# A nanobody against an Olsenella ABC transporter protein

The target is an ABC transporter domain-containing protein from Olsenella, possibly just one domain of it. The site combines a helical surface with neighboring loops that mix hydrophobic and charged side chains.

Target sequence: MQDSFITAEGLSQQSPRIQSYRDVNLKLAKGQAHAICAEDRSGKTELLLTLAGRMLPTSGTLRVGGIDVGGLRSLARVRRFASLGFFENVNDVERVLKVSVITSAELGLAGKRSNAMATDAFLESCGLLDTADTRIEALDRYTFDWLGIALGMAHDPKLLVVDDIESSLTEHQSLKLARKLKDLARSTGVTVACGVNDYDIAVSFDSVNCISDEARAQEAAWGRKHAEEVA

Starting nanobody (VHH): QVQLQESGGGLVQAGGSLRLSCAASGSNISGFIMGWYRQAPGKQRELVAHSTGGGNTDYADSVKGRFTISRDNAKNTVYLQMNSLKPEDTAVYYCNALEYRSIGSSRSYWGQGTQVTVSS

The predicted pose of the binder on its target:
């Protein structure tokens, strides 16, 4: 409660033209990695973009990093400290580019040194130096997702939002990426919100926040299974 | 928004050299991934080289070691130095400015192109 970075009450994006997340309540602790658990097409992506200052809710209240979100000025304030991993159809990258080229461009956007030496140092710090000469189109999906997270961190954000980490990944790879997000939050103090479909994956995060009836049903089923183990 | 004007194309003998220039107006190129592409008759447009504002560069394998991309941010201009030219380098060469964004779609702006013809 005391160290909440994000608080949402009755948060909805529902209008005649947009029917997305509904009645979302969140209290996300600062400097932790939080799972936002729901099935595909539940408004999970739209919620993450809302938390990151890229969309407005239609109703409810939202506070992010001390900012009450109510209009375009408040969104701009959140965007100053909120970064994205890769979100399909939101921040798509030119696939012919090499990792080194896109990384240099991202460092430049972050106001940092972006020459070859600075780019290599950044990639080394996140374990991606061996991909520097690889074109984006040739990356495996796990490496592609991790690259997106690493590039988001180039901005030294207070909030990082990550779209669904389970897409095209094995359970092992999803758990590995979840662990990396937890480690990132712990080592840098960034607050992370990550979309997750499977409740069994979601429980590996610092908190689980079910935002749909189906996700709440998974949570209840998981709890009954583990209550039997204790009893 | 940025406008791009290529110059420096022409006819050159195999083994010769040529320097292309791309003058940009409307925006500072320091925030763009600048590139050269080329298109031979009946072929798809292909990457030749990229350059970032920070000086990071990339080349197609077919030109590596022979071509050098560079930029002069003060003159808002990008260059392609082409050495050891071959007849297969014959193409229209296009300057490209890619507005890379961490959020939102990236956007490309293209010049009109300049013809390079390499005779044997």
């Amino acid at each position: 409660m005391q160290d909440s970075f994000i608080t949402a009450e009755g948060l909805s994006q529902q209008s005649p033209r947009i029917q997305s997340y509904r009645d979302v309540n969140l209290k996300l602790a600062k400097g932790q990695a939080h799972a936002i658990c729901a099935e595909d097409r539940s408004g999970k992506t739209e919620l993450l973009l809302t938390l990151a200052g890229r969309m407005l809710p239609t109703s409810g209240t939202l506070r992010v990093g001390g900012i009450d979100v109510g209009g375009l000025r408040s969104l701009a304030r959140v965007r100053r400290f909120a970064s994205l991993g890769f979100f399909e159809n939101v921040n798509d990258v030119e696939r012919v580019l090499k990792v080194s080229v896109i990384t240099s461009a991202e460092l430049g956007l972050a106001g940092k040194r972006s020459n070859a030496m600075a780019t290599d140092a950044f990639l080394e710090s996140c374990g991606l130096l061996d991909t520097a000469d690889t074109r984006i189109e040739a990356l495996d999906r796990y490496t592609f997702d991790w690259l997106g997270i690493a590039l988001g961190m180039a901005h030294d954000p207070k909030l990082l939002v990550v779209d669904d980490i389970e897409s095209s990944l094995t359970e092992h790879q999803s758990l590995k990426l979840a662990r990396k997000l937890k480690d990132l939050a712990r080592s840098t103090g960034v607050t992370v919100a990550c979309g997750v479909n499977d409740y069994d994956i979601a429980v590996s995060f610092d908190s689980v926040n079910c935002i749909s009836d189906e996700a709440r049903a998974q949570e209840a089923a998981w709890g009954r299974k583990h209550a039997e183990e204790v009893a | 928004q940025v406008q791009l004007q290529e110059s420096g194309g022409g006819l050159v003998q195999a083994g010769g050299s040529l320097r292309l220039s791309c003058a940009a107006s409307g925006s500072n190129i320091s925030g763009f991934i600048m590139g050269w592409y080329r298109q031979a008759p009946g072929k798809q447009r292909e990457l030749v080289a990229h350059s970032t504002g920070g000086g990071n560069t990339d080349y197609a394998d077919s030109v590596k070691g022979r071509f050098t991309i560079s930029r002069d941010n003060a003159k808002n201009t990008v260059y392609l130095q082409m050495n050891s030219l071959k007849p297969e380098d014959t193409a229209v060469y296009y300057c490209n400015a890619l507005e890379y964004r961490s959020i939102g779609s990236s956007r490309s702006y293209w010049g009109q192109g300049t013809q390079v013809t390499v005779s044997s």

Numbering is sequential along each chain and follows no antibody scheme. The structures and binding effects described here may be plausible, but all are computed, not measured. Each round mutates the parent, meaning the best design so far.

## The CDR2 face

What does T52N, in the binder's CDR2, do? Computed binding goes down. Thr52 rests against target Val101 and Ser104 and hydrogen-bonds to the serine. Asparagine keeps that bond and adds another to the Val101 backbone, but loses the packing, which suggests that polar contacts alone do not replace threonine's fit.

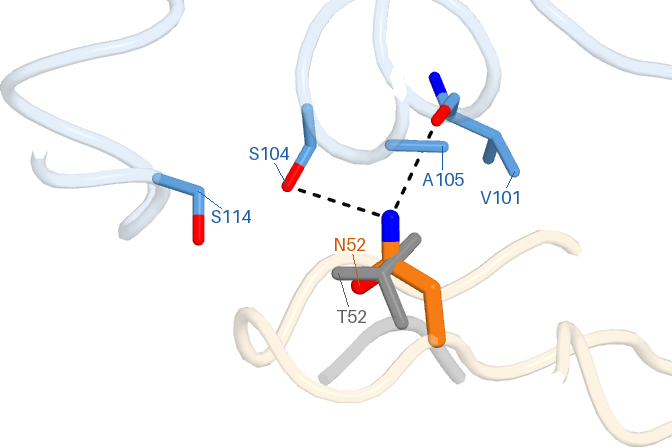
T52N beside target Val101 and Ser104, with the old side chain gray, the new one orange and target residues blue. Throughout, dashed lines are the polar contacts of just the one model drawn; the description keeps to bonds found in a majority of the models.

How does the nearby H50F fare? It is predicted to be severely damaging. Binder His50 lies against target Leu97, and with phenylalanine no reliable complex emerges. A hydrophobic ring might seem to suit leucine, but histidine's smaller size or polarity may matter here.

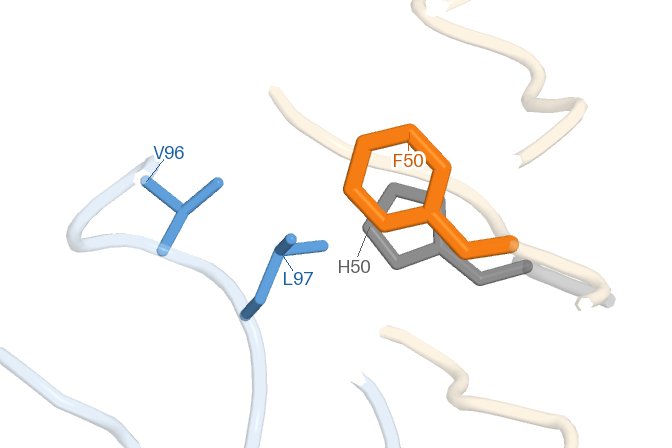
H50F beside target Val96 and Leu97.

## Along CDR3

What follows from Y100N in CDR3? The mutant is a far poorer predicted binder. Tyr100 spreads across target Ile102, Ala105, Glu106 and Leu109 and hydrogen-bonds to Glu106. Asparagine is probably too small to cover this helical surface, and the nanobody can no longer be placed with confidence.

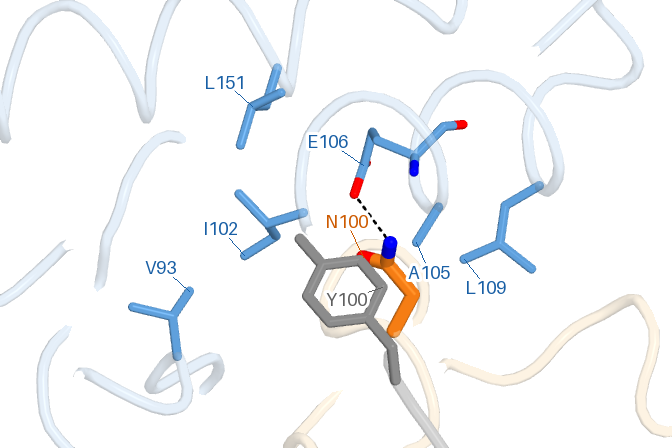
Y100N among target Ile102, Ala105, Glu106 and Leu109.

And S102P, further along the loop? The calculation strongly disfavors it. Binder Ser102 hydrogen-bonds to target Glu106 and His155, and through its backbone to Asn91. Proline lacks both a hydroxyl and a backbone NH and restricts the loop, any of which could explain why no convincing complex forms.

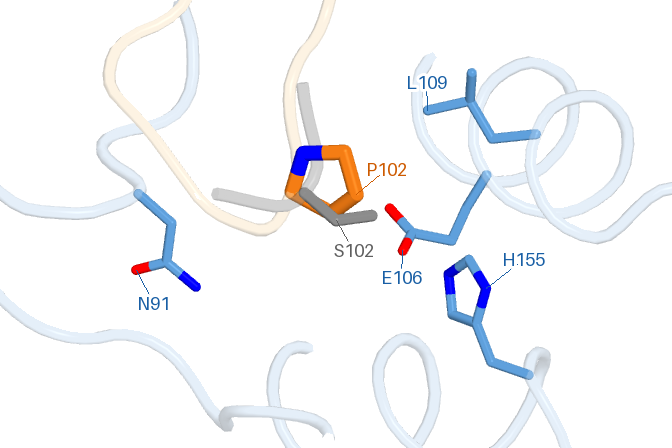
S102P near target Asn91, Glu106 and His155.

Does S106I change anything? Computed binding drops sharply. Binder Ser106 only grazes target Asp92, yet isoleucine leaves the binding mode uncertain. So slight a contact does not explain the loss.

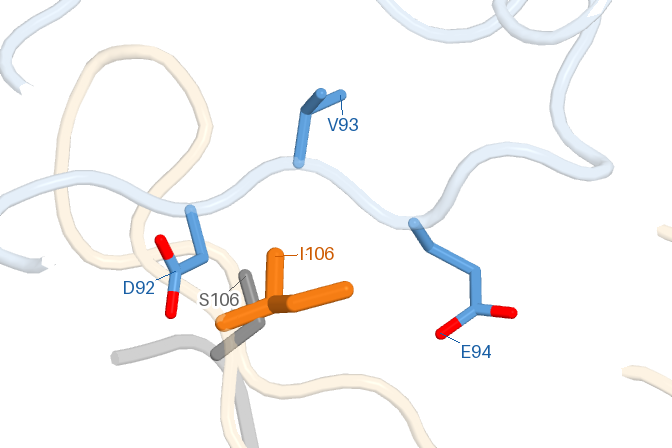
S106I beside target Asp92, Val93 and Glu94.

## Across CDR2 and CDR3

What is the effect of D58N in CDR2? The design is predicted to bind much worse. Binder Asp58 forms salt bridges with target Lys98 and Arg135. Asparagine, similar in shape but neutral, yields no dependable pose, pointing to the negative charge as the important feature.

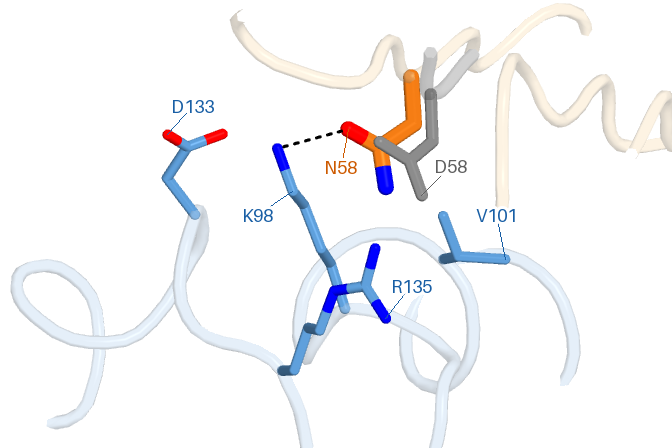
D58N near target Lys98 and Arg135.

How does T52I/I103L, with a mutation in each loop, compare? It is a poorer predicted binder. Ile52 still meets target Val101 but loses threonine's packing and hydrogen bond with Ser104, while binder Ile33 loses target Val101 and Ala105. Binder residue 103 trades contact with target Arg54 for a backbone hydrogen bond to Asn91. Neither mutation can be blamed separately.

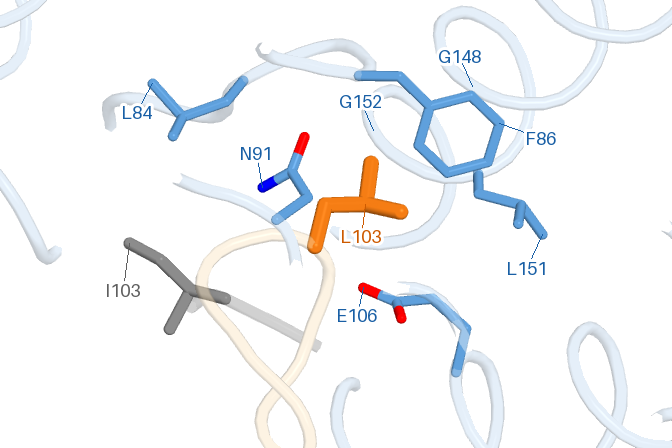
I103L near target Leu84, Phe86 and Asn91, with the old binder laid onto the new pose.

What about L98P, at the base of CDR3? It is predicted to be damaging. Like leucine, proline touches target Glu94 and Leu97. However, binder Ser102 loses its bonds to target Asn91 and Glu106, and binder Glu99 approaches the like-charged target Asp92. Proline may be shifting the rest of the loop.

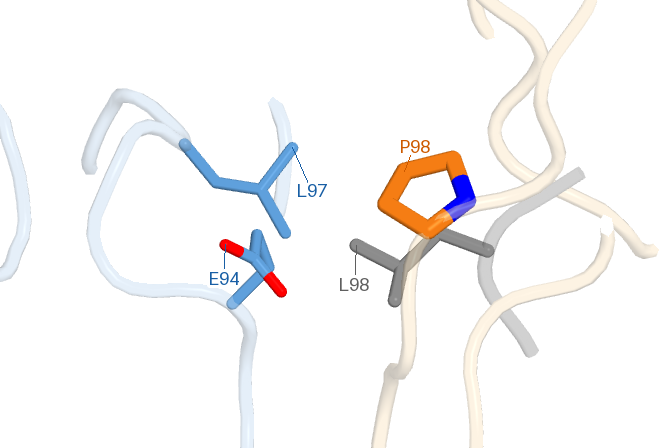
L98P beside target Glu94 and Leu97, with the old binder laid onto the new pose.

What happens with S102R/G104Y in CDR3? Computed binding goes up, and this design becomes the parent. Arg102 keeps the backbone bond to target Asn91 and gives up His155, but forms a salt bridge with Glu106, lies along Phe86 and Leu109, and hydrogen-bonds to the backbones of Leu84 and Gly148.

Binder Tyr104 loses glycine's backbone bond to target Val90 and makes little contact, while binder Ser105 gains a bond to the target's Asp92 backbone. Arginine's reach and charge look well suited, although the round does not isolate either mutation.

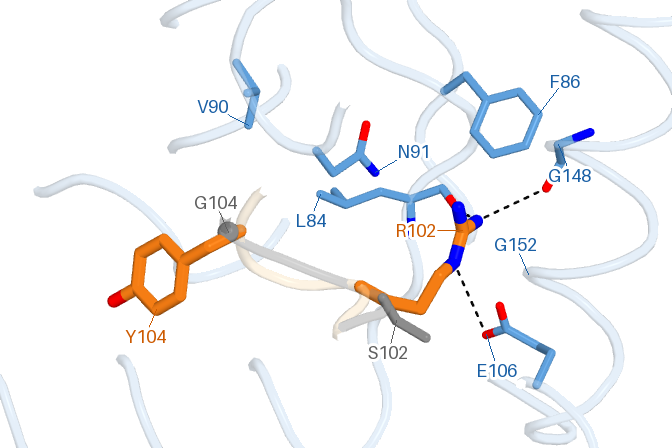
S102R/G104Y among target Leu84, Phe86, Val90, Asn91 and Glu106.

How does this parent respond to L98F/S108G, at either end of CDR3? The pair is strongly disfavored by the calculation. Binder residue 98 keeps target Glu94 but exchanges Leu97 for Val93, and Gly108 loses serine's faint touch on Glu94. Binder Arg102 also loses its links to target Leu84, Phe86 and Asn91, suggesting a disturbance that travels along the loop.

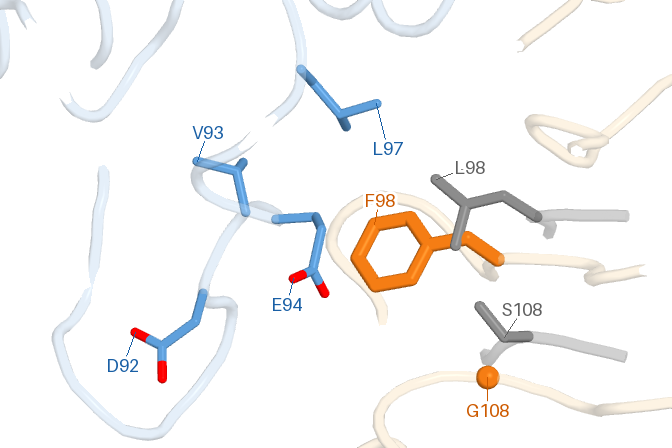
L98F/S108G near target Val93, Glu94 and Leu97.

Where does G54K/S108T, spanning CDR2 and CDR3, lead? It gives a much poorer predicted binder. Both positions remain marginal, with Lys54 brushing target Ser114 and Thr108 brushing Glu94. Binder Thr52 loses its packing and hydrogen bond with target Ser104, which may contribute, but the responsible mutation is unclear.

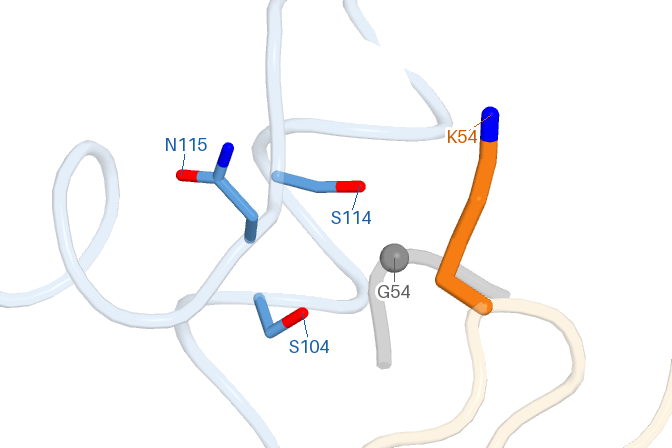
G54K near target Ser104, Ser114 and Asn115.

## The tip and base of CDR3

Is S105F a gain or a loss? The mutant is predicted to bind worse. Phenylalanine preserves the backbone pairing with target Val90 and leans on Asn89 and Val90, but gives up serine's packing and hydrogen bond at target Asp92. A small hydroxyl side chain seems the better match for this polar loop.

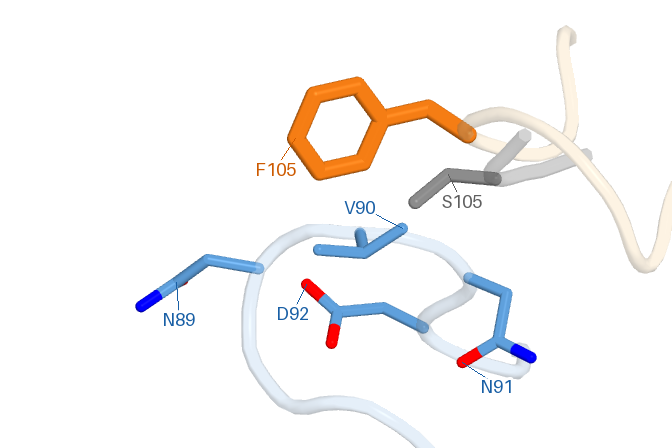
S105F beside target Asn89, Val90 and Asp92.

What does I103E do? It is predicted to be advantageous and is carried forward. Where isoleucine merely rests against target Arg54, glutamate forms a salt bridge with it, so complementary charge is the likely benefit. Binder Arg102 also gains contact with target Leu151.

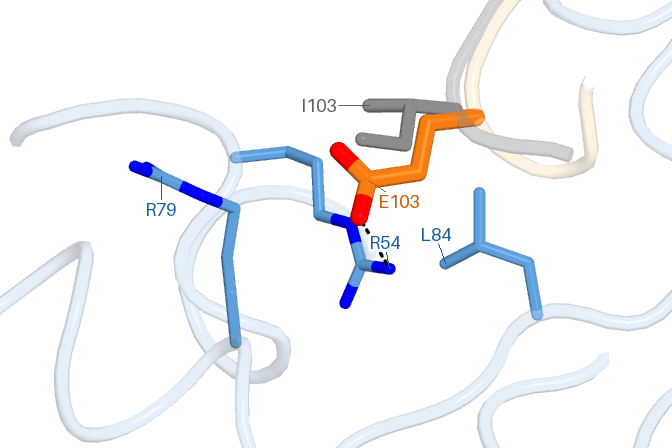
I103E near target Arg54, Arg79 and Leu84.

How does L98V fare in the new parent? Computed binding goes down. The shorter valine still reaches target Glu94 but no longer Leu97. That lost hydrophobic contact appears to outweigh gains elsewhere, including a salt bridge from binder Glu103 to target Arg79.

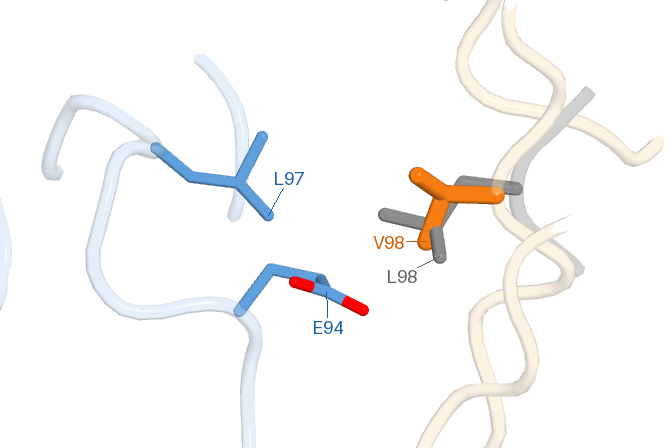
L98V beside target Glu94 and Leu97.

And L98F on its own? It is predicted to be highly damaging. The ring retains contact with target Glu94 and Leu97, but binder Arg102 loses its bonds to target Leu84 and Asn91 and nears the positive Arg54. Binder Leu47 also loses target Val96. Since proline and valine are disfavored too, leucine's particular size and shape probably seat the loop best.

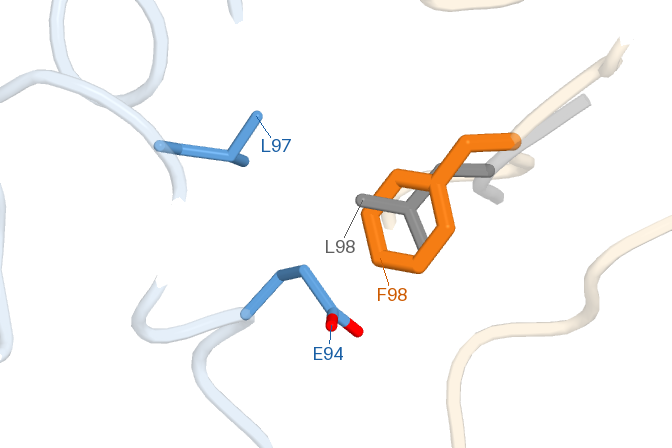
L98F beside target Glu94 and Leu97.

## CDR2 against the helices

What comes of N56V in CDR2? The calculation favors it, and it is kept. In the parent, Asn56 sits against target Ser104. Valine holds that contact and extends it to target Ser100, Val101, Asn115 and Ala116, while binder Glu103 gains a salt bridge to target Arg79. A compact, branched hydrophobic group seems to fit this patch better than an amide.

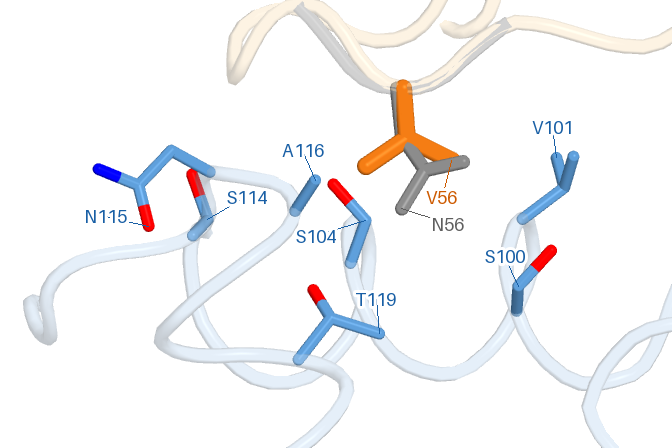
N56V among target Ser100, Val101, Ser104, Asn115 and Ala116.

## The whole interface

The best design carries N56V/S102R/I103E/G104Y. It is predicted to bind far better than the starting nanobody, with a confidently modelled interface.

Final sequence: QVQLQESGGGLVQAGGSLRLSCAASGSNISGFIMGWYRQAPGKQRELVAHSTGGGVTDYADSVKGRFTISRDNAKNTVYLQMNSLKPEDTAVYYCNALEYRREYSSRSYWGQGTQVTVSS

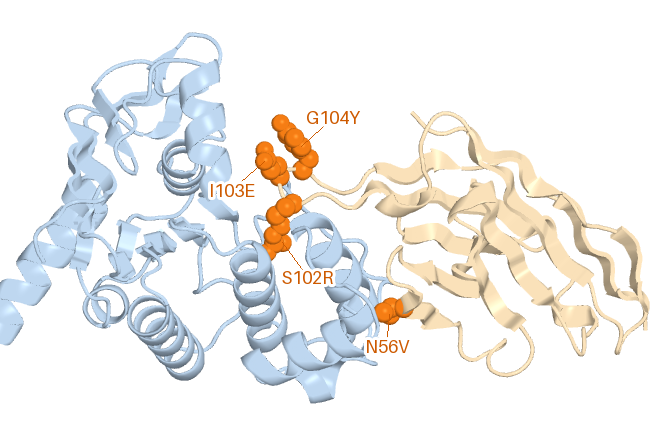
The final complex, with the target pale blue, the binder pale orange and side chains that differ from the start as orange spheres.

Against the target's helical surface and adjoining loop, the predictions favor closely fitted binder side chains: histidine at 50, threonine at 52, valine at 56, leucine at 98 and a broad tyrosine ring at 100, supported by Ile33 and Leu47. They also favor complementary charges, with binder Asp58 facing target Lys98 and Arg135, binder Arg102 reaching target Glu106, and binder Glu103 meeting target Arg54 and Arg79. Small serines suit binder positions 105 and 106, while the separate value of Tyr104 is unknown.

The calculations disfavor neutralizing binder Asp58, shrinking Tyr100, resizing Leu98, placing proline at 98 or 102, and adding hydrophobic bulk at 50, 105 or 106.